Learning binder design against a HicB family protein

The target is a HicB family protein from Comamonadaceae.

Target sequence: MPAVHEAREIVVNVYYSQEARGFWAESPDLNGLAASGDTRAEVEQEARWAAETIYEYQGRGEPPNLVFRDAKISEE

Starting binder: SIIAKAIISFVETSIKEITEKFEKTKSREALIEALNDLIDTQNEALRLASELLSGDPKLQNAVAHEAISKIKKAMVSVIENH

Predicted complex (target, then binder):
């Protein structure tokens, strides 16, 4: 059972907006985690900043690793 | 879109109110409250986009991107000014 802290991850859904010509992201695993940027790399960096910011002001130390997944808004 | 503009206007108005309230005190408690209020504003904007623009994924997507970008700038601003 030694990997519990290392194995816990925050899933981040990454969306591309053709209209904005940029990316945004949100997470079902951390309330308030969101990011936007012109490139995927920027969004990933901004998502890390957001997670660290939320954890800091909640007194939770360092957030776990983020796992990024491409996502699309459903028409349904 | 009138709905899309209304959602963004809600975000802009909320940011103004939250940051003006934060500027009065600039305490640690005021910073935490401002950040929570900005997160709540972001969540509400995304919920409104999903509910009111449900038939237009391209517009919903664009509104989400813009709302998140504006909230991020506001969060950075209150943190830098604390």
């Amino acid at each position: 059972m030694p990997a519990v802290h290392e194995a816990r991850e925050i899933v981040v859904n990454v969306y591309y907006s053709q209209e904005a010509r940029g990316f945004w992201a949100e997470s079902p695993d951390l309330n308030g985690l969101a990011a936007s940027g012109d490139t995927r790399a920027e969004v990933e960096q901004e998502a890390r900043w957001a997670a660290e910011t939320i954890y800091e002001y909640q007194g939770r130390g360092e957030p776990p690793n983020l796992v990024f997944r491409d996502a699309k808004i459903s028409e349904e | 879109s009138i709905i899309a503009k209304a959602i963004i206007s809600f975000v802009e108005t909320s940011i103004k109110e939250i940051t003006e309230k934060f500027e009065k005190t600039k305490s640690r408690e005021a910073l935490i409250e401002a950040l929570n209020d900005l997160i709540d504003t972001q969540n509400e904007a995304l919920r409104l986009a999903s509910e009111l623009l449900s038939g237009d994924p391209k517009l919903q997507n664009a509104v989400a991107h813009e709302a998140i970008s504006k909230i991020k700038k506001a969060m950075v601003s209150v943190i830098e000014n604390h």

All structures and outcomes here are computed predictions, not measurements, and real binding may differ.

Q: With the starting binder as the template, or best design so far, what do Asn61Asp and Ile79Thr do?

A: They are predicted to weaken binding greatly. On the binder's third helix, Asn61 hydrogen-bonds to the target's Trp24 and Tyr16 backbone, while Ile79 rests on target Trp49. The variant has no reliable placement, perhaps because aspartate's side chain cannot donate a hydrogen bond and threonine offers less nonpolar surface.

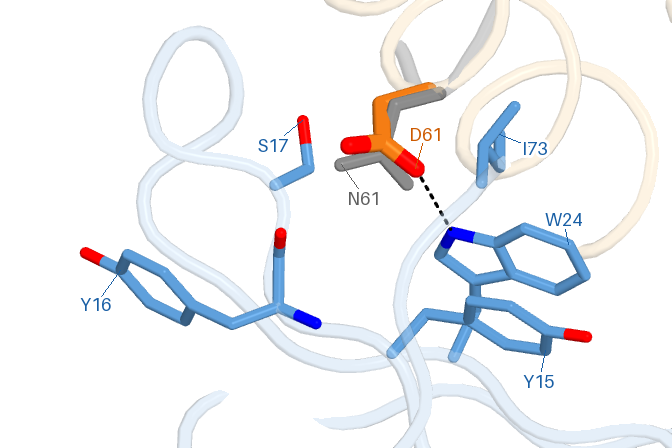
Asn61Asp, with the old side chain gray, the new orange, and target residues including Tyr16 and Trp24 blue. The close-ups each come from a single predicted structure, whose polar contacts are dashed; the discussion ignores those that don't recur across predictions.

Q: What about Pro57Asn, Ala64Tyr, His65Leu and Lys72Trp, all on the third helix?

A: Predicted binding is far weaker. In the template, Ala64 and His65 lie against target Trp24, and Lys72 forms a salt bridge with target Glu46. Crowding or the lost charge pair could explain why the variant finds no clear fit.

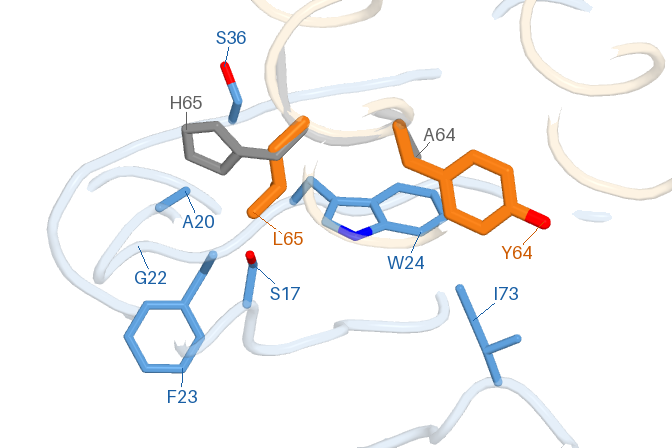
His65Leu and Ala64Tyr overlaid on the template's pose, near target Phe23 and Trp24.

Q: How do Ser54Asp, Pro57Leu, Asn61Ser and Lys72Tyr fare?

A: They weaken modelled binding sharply, leaving the complex uncertain. The binder's loop residue Ser54 has no regular partner, while Pro57 touches target Glu75. Lys72's salt bridge is again removed, a plausible but unisolated cause.

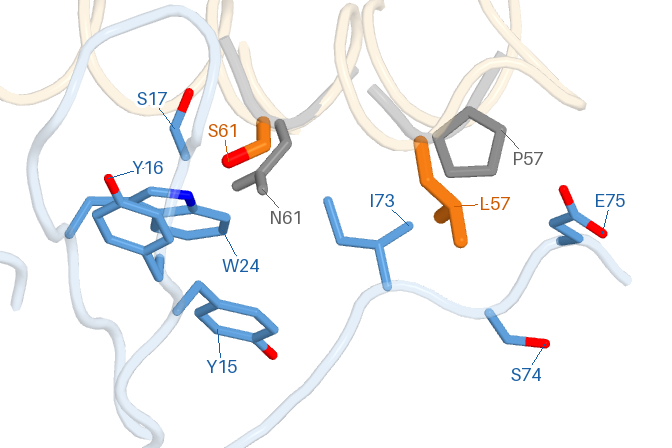
Asn61Ser and Pro57Leu overlaid on the template's pose, near target Trp24 and Glu75.

Q: What follows from Leu31Phe, Ile32Phe, Ser54Ala and Asn61His?

A: Binding is expected to weaken greatly, and no dependable arrangement emerges. Of these binder positions only Asn61 makes substantial contact, so a histidine ring may fit its hydrogen-bonding site poorly.

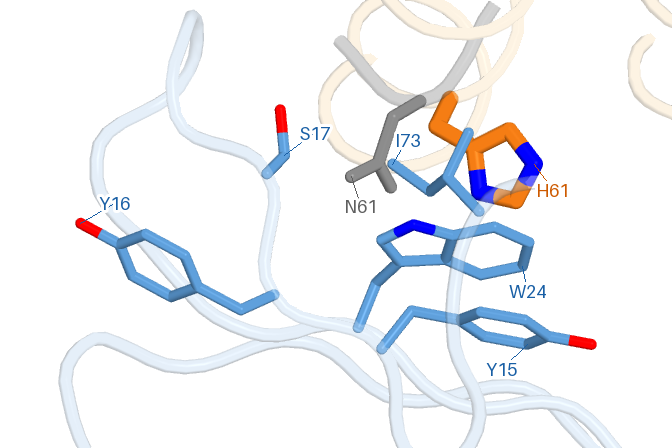
Asn61His beside target Tyr16, Ser17 and Trp24.

Q: What happens with Gln42Leu and Ile79Gln?

A: Predicted binding weakens steeply, with no settled fit. Leucine cannot reproduce the hydrogen bond from Gln42, on the second helix, to the target's Gly32 backbone, and polar glutamine may suit target Trp49 less than isoleucine does.

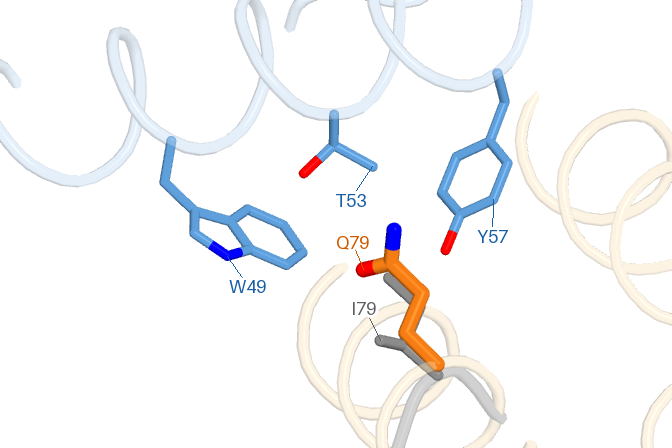
Ile79Gln overlaid on the template's pose, near target Trp49, Thr53 and Tyr57.

Q: And Pro57Met, Gln60Ile, Asn61Leu and Val76Phe?

A: These swaps are predicted to weaken binding severely. The template's Gln60 touches target Ile73, and Val76 touches target Trp49. The variant cannot be placed reliably, possibly because leucine lacks the polar group of Asn61.

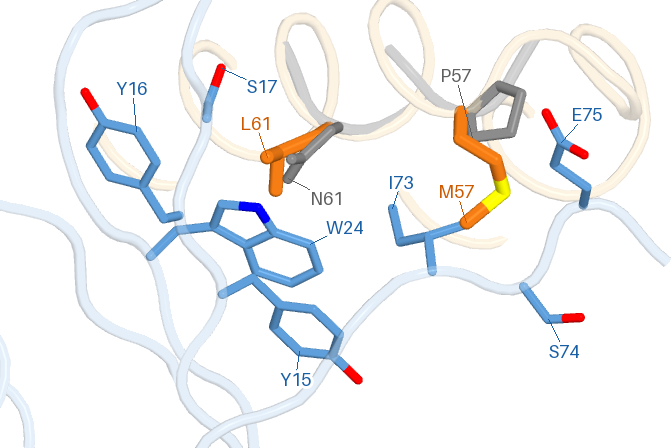
Asn61Leu and Pro57Met overlaid on the template's pose, near target Trp24, Ile73 and Glu75.

Q: What do Asn43Asp and Lys58Tyr change?

A: Modelled binding becomes much weaker. Tyr58 makes fuller contact with target Glu19 than lysine does, but Asp43 loses the hydrogen bond to target Asn31 and only grazes that loop. The lost bond may outweigh the added packing.

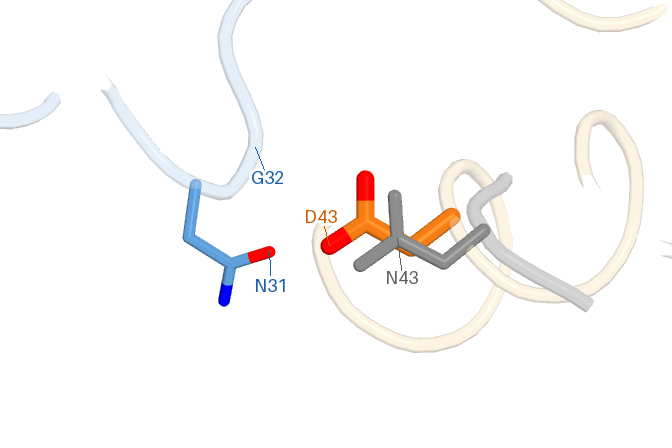
Asn43Asp beside target Asn31 and Gly32.

Q: What comes of Lys24Glu and Ile79Trp?

A: The pair is predicted to strengthen binding, and this variant becomes the template. Trp79 keeps the contact with target Trp49 and extends to Thr53 and Glu56, while binder Ile32 settles against target Tyr57. Binder position 24, on the first helix, has no lasting contact before or after, so the broad ring is the likelier contributor, though a charge effect is possible.

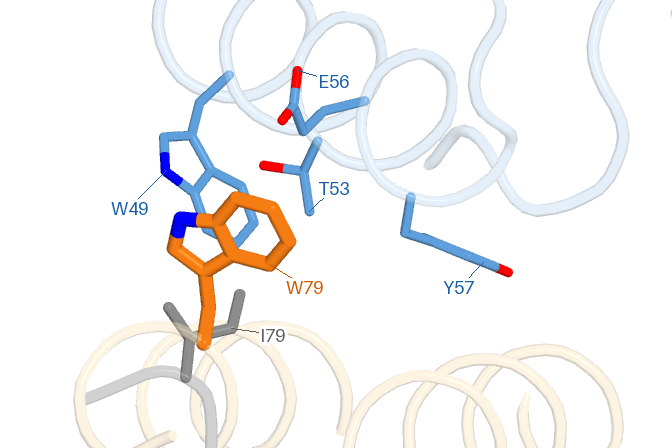
Ile79Trp beside target Trp49, Thr53 and Glu56.

Q: How about Ile32Val, Ile39His, Gln60Ile and His65Met?

A: They are expected to weaken binding. His39 gains a hydrogen bond to target Tyr57, and Ile60 still meets target Ile73. However, the shorter Val32 hardly reaches Tyr57, Met65 loses target Phe23, and binder Val76 and Trp79 leave target Trp49. Looser packing on these aromatic rings may be the cost.

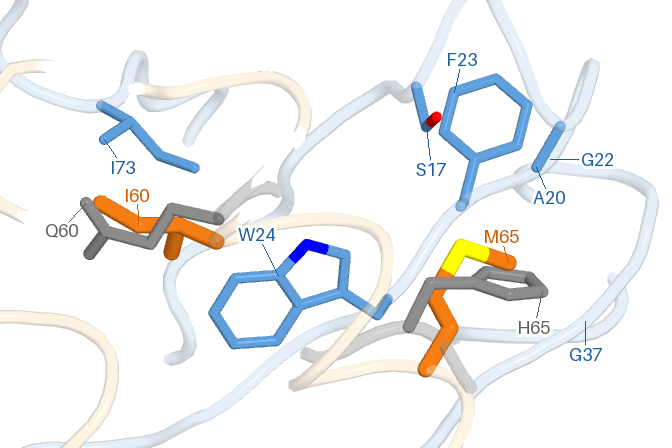
His65Met and Gln60Ile beside target Phe23, Trp24 and Ile73.

Q: Where do Leu35Trp, His65Gln, Val76Ile and Trp79Asp lead?

A: To far weaker predicted binding and an uncertain complex. Aspartate replaces a ring lying against target Trp49 and Glu56, and might be repelled by the latter. Tryptophan could also crowd the spot where binder Leu35 meets target Tyr57.

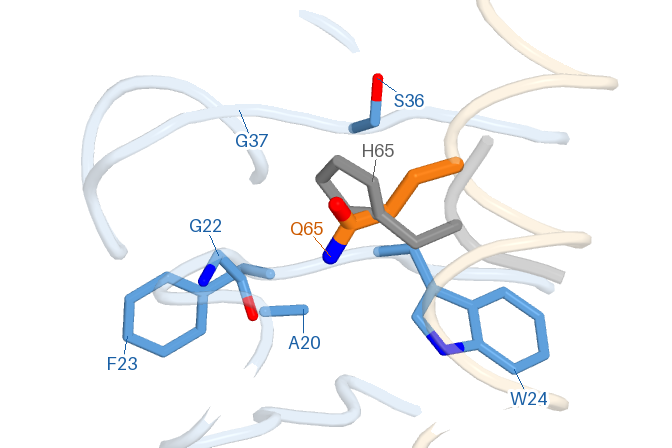
His65Gln beside target Ala20, Phe23 and Trp24.

Q: What happens with Asn61Ser and Ser69Ala?

A: Modelled binding strengthens, and both swaps join the template. Ser61 gives up target Tyr16, Ser17 and Ile73 but hydrogen-bonds to Trp24 through both backbone and side chain. Binder position 69 only brushes target Ser36 either way, while Pro57 gains contact with target Ile73 and Ile68 with Ser36. Smaller side chains may let the helix sit closer, and the third step's loss probably involves serine's companion swaps.

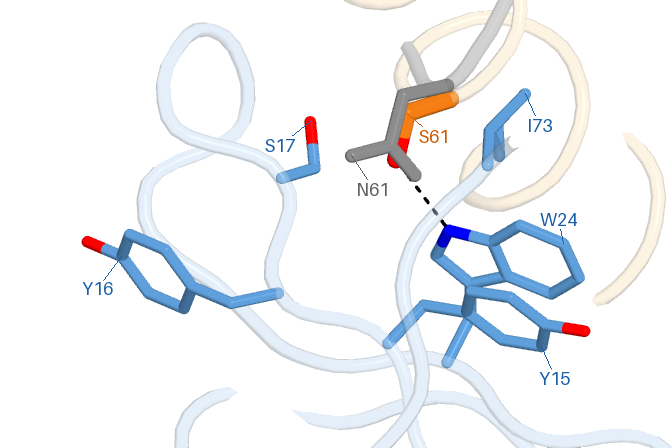
Asn61Ser beside target Tyr16, Trp24 and Ile73.

Q: What do Arg28Glu and Ile32Leu do on the second helix?

A: They weaken predicted binding greatly. Leu32 still meets target Tyr57, but Glu28 loses arginine's light touch on target Glu56 and Tyr57, and binder Trp79 leaves target Trp49. These modest shifts hardly explain so large a drop, although repulsion from Glu56 may contribute.

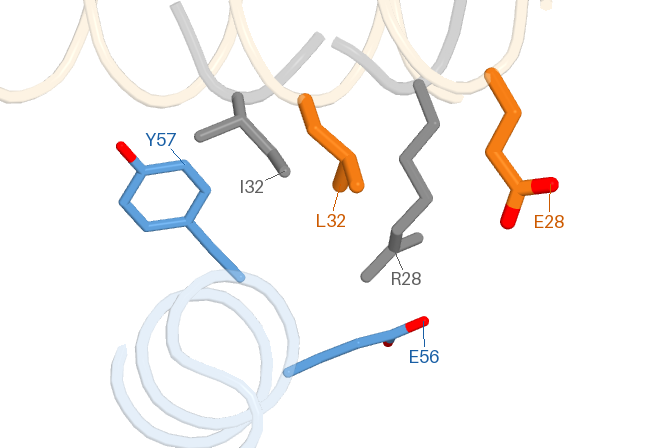
Ile32Leu and Arg28Glu beside target Glu56 and Tyr57.

Q: How do Asn43Trp and Lys58Arg fare?

A: Binding is predicted to weaken sharply, with no trustworthy placement. Binder Lys58 only skims target Glu19, whereas Asn43 hydrogen-bonds to target Asn31. Losing that bond is again a suspect, but both steps that change position 43 also change 58.

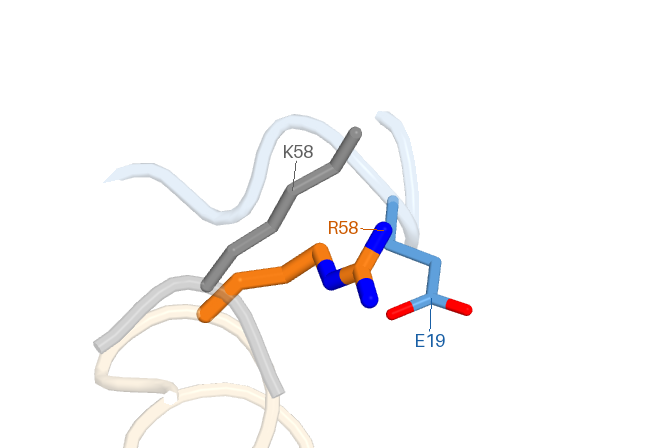
Lys58Arg overlaid on the template's pose, near target Glu19.

Q: What about Ala62Ser and Lys72Tyr?

A: Computed binding is much weaker, and the fit is unresolved. In the template, Ala62 touches target Glu19 and Lys72 pairs with target Glu46. Every step that replaces this lysine fares badly, suggesting that its charge matters.

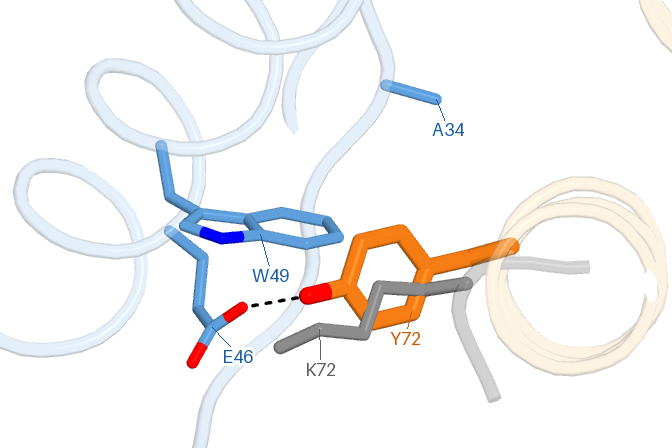
Lys72Tyr beside target Ala34, Glu46 and Trp49.

Q: What follows from Ile39Gln, Ala62Lys, Ala64Lys and Trp79Leu?

A: They are predicted to weaken binding greatly, leaving no clear arrangement. Binder Ile39 nestles among target Asn31, Gly32, Ile54 and Tyr57, where polar glutamine may fit poorly. The other swaps also alter contacting residues and could share the blame.

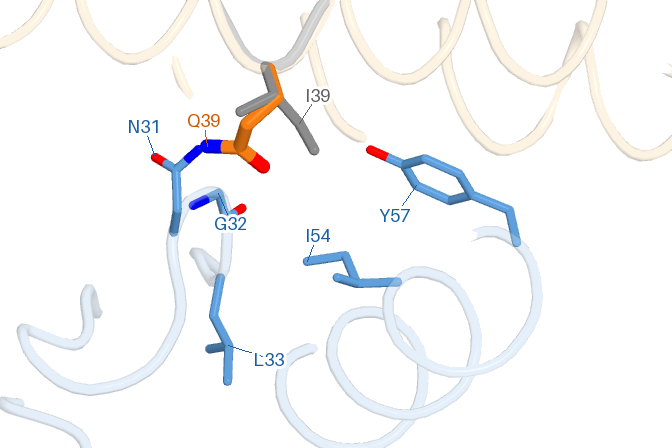
Ile39Gln overlaid on the template's pose, near target Gly32, Ile54 and Tyr57.

Q: And Ala64Lys, His65Phe, Val76Lys and Trp79Ile?

A: Together they strengthen predicted binding and form the new template. Lys76 keeps contact with target Trp49 and adds a salt bridge to Glu46, lysine's long carbon chain and charged tip plausibly suiting both. Phe65 covers the same target patch as histidine, around Phe23 and Trp24, with a less polar ring, and Lys64 stays on Trp24. The restored Ile79 meets target Trp49 and Tyr57. Binder Arg28 and Leu31 also gain Tyr57, while binder Asn36 and Ile39 lose it. No single swap can claim the gain.

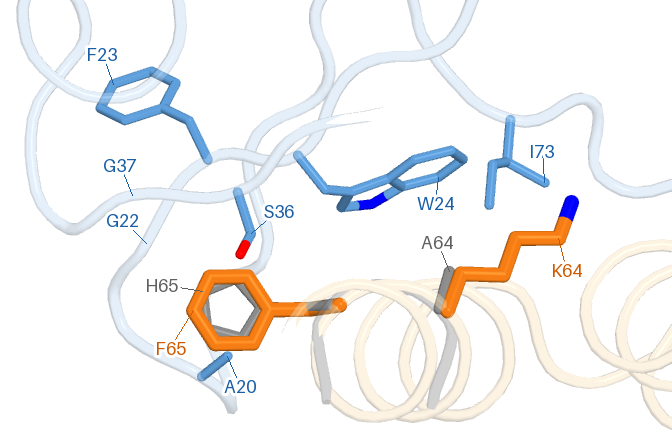
His65Phe and Ala64Lys beside target Phe23, Trp24 and Ser36.

Q: What do Lys58Arg and Lys64Glu change?

A: Modelled binding weakens steeply, and the binder's position becomes uncertain. Glutamate may suit the electron-rich ring of target Trp24 less than lysine or alanine does. Yet Lys58Arg, near target Gln18 and Glu19, also features in an earlier large loss.

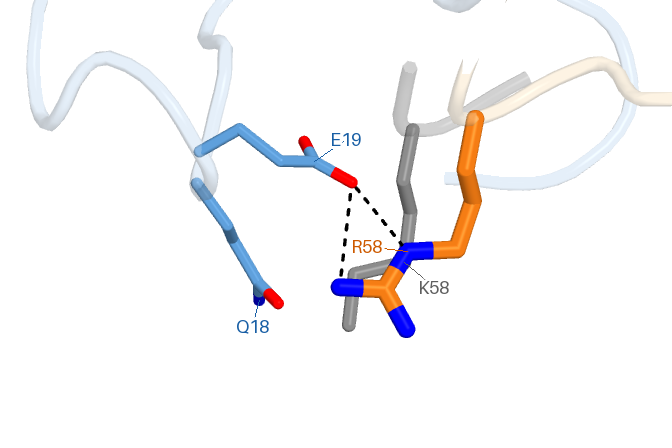
Lys58Arg beside target Gln18 and Glu19.

Q: What comes of Ile39Asn and Phe65His?

A: They are expected to weaken binding. Asn39 trades packing against target Ile54 for a hydrogen bond to Tyr57, and His65 lacks phenylalanine's contact with target Ser36. As with His39 earlier, a new polar bond apparently fails to offset lost packing.

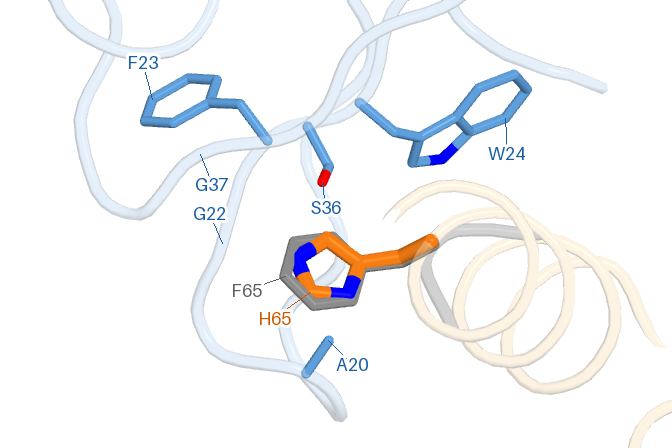
Phe65His beside target Phe23, Trp24 and Ser36.

The best design is the template from the sixteenth step, predicted to bind far more strongly than the start through a confidently modelled interface. It carries Lys24Glu, Asn61Ser, Ala64Lys, His65Phe, Ser69Ala and Val76Lys.

Final binder: SIIAKAIISFVETSIKEITEKFEETKSREALIEALNDLIDTQNEALRLASELLSGDPKLQSAVKFEAIAKIKKAMKSVIENH

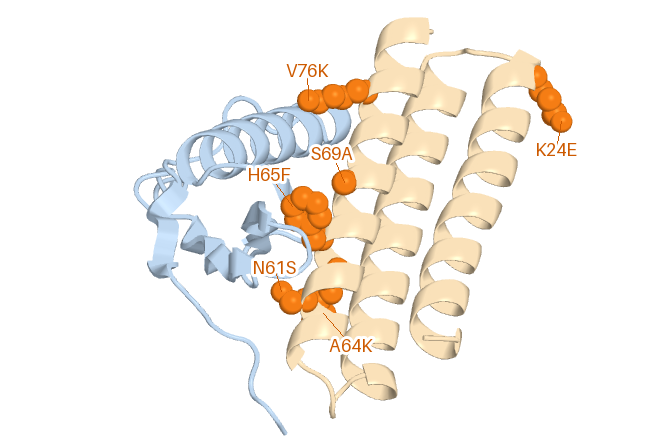
The final complex, with the target pale blue, the binder pale orange, and side chains that differ from the start as orange spheres.

On the binder's third helix, the predictions favor surrounding target Trp24 with a small hydrogen-bonding Ser61, a long Lys64, an aromatic Phe65 and a nonpolar Ile68. They also favor lysines at 72 and 76 facing target Glu46, and isoleucine or tryptophan at 79 against target Trp49. On the second helix, they favor Arg28, Leu31, Ile32 and Leu35 around target Tyr57, nonpolar Ile39 against target Ile54, and the amides of Gln42 and Asn43 bonding to target Gly32 and Asn31.

Because the swaps come in groups, the cautions are inferences. The predictions argue against removing Lys72 or those amides, replacing Lys58, making position 39 polar, placing histidine or leucine at 61, and putting acidic residues at binder positions 28, 61, 64 or 79.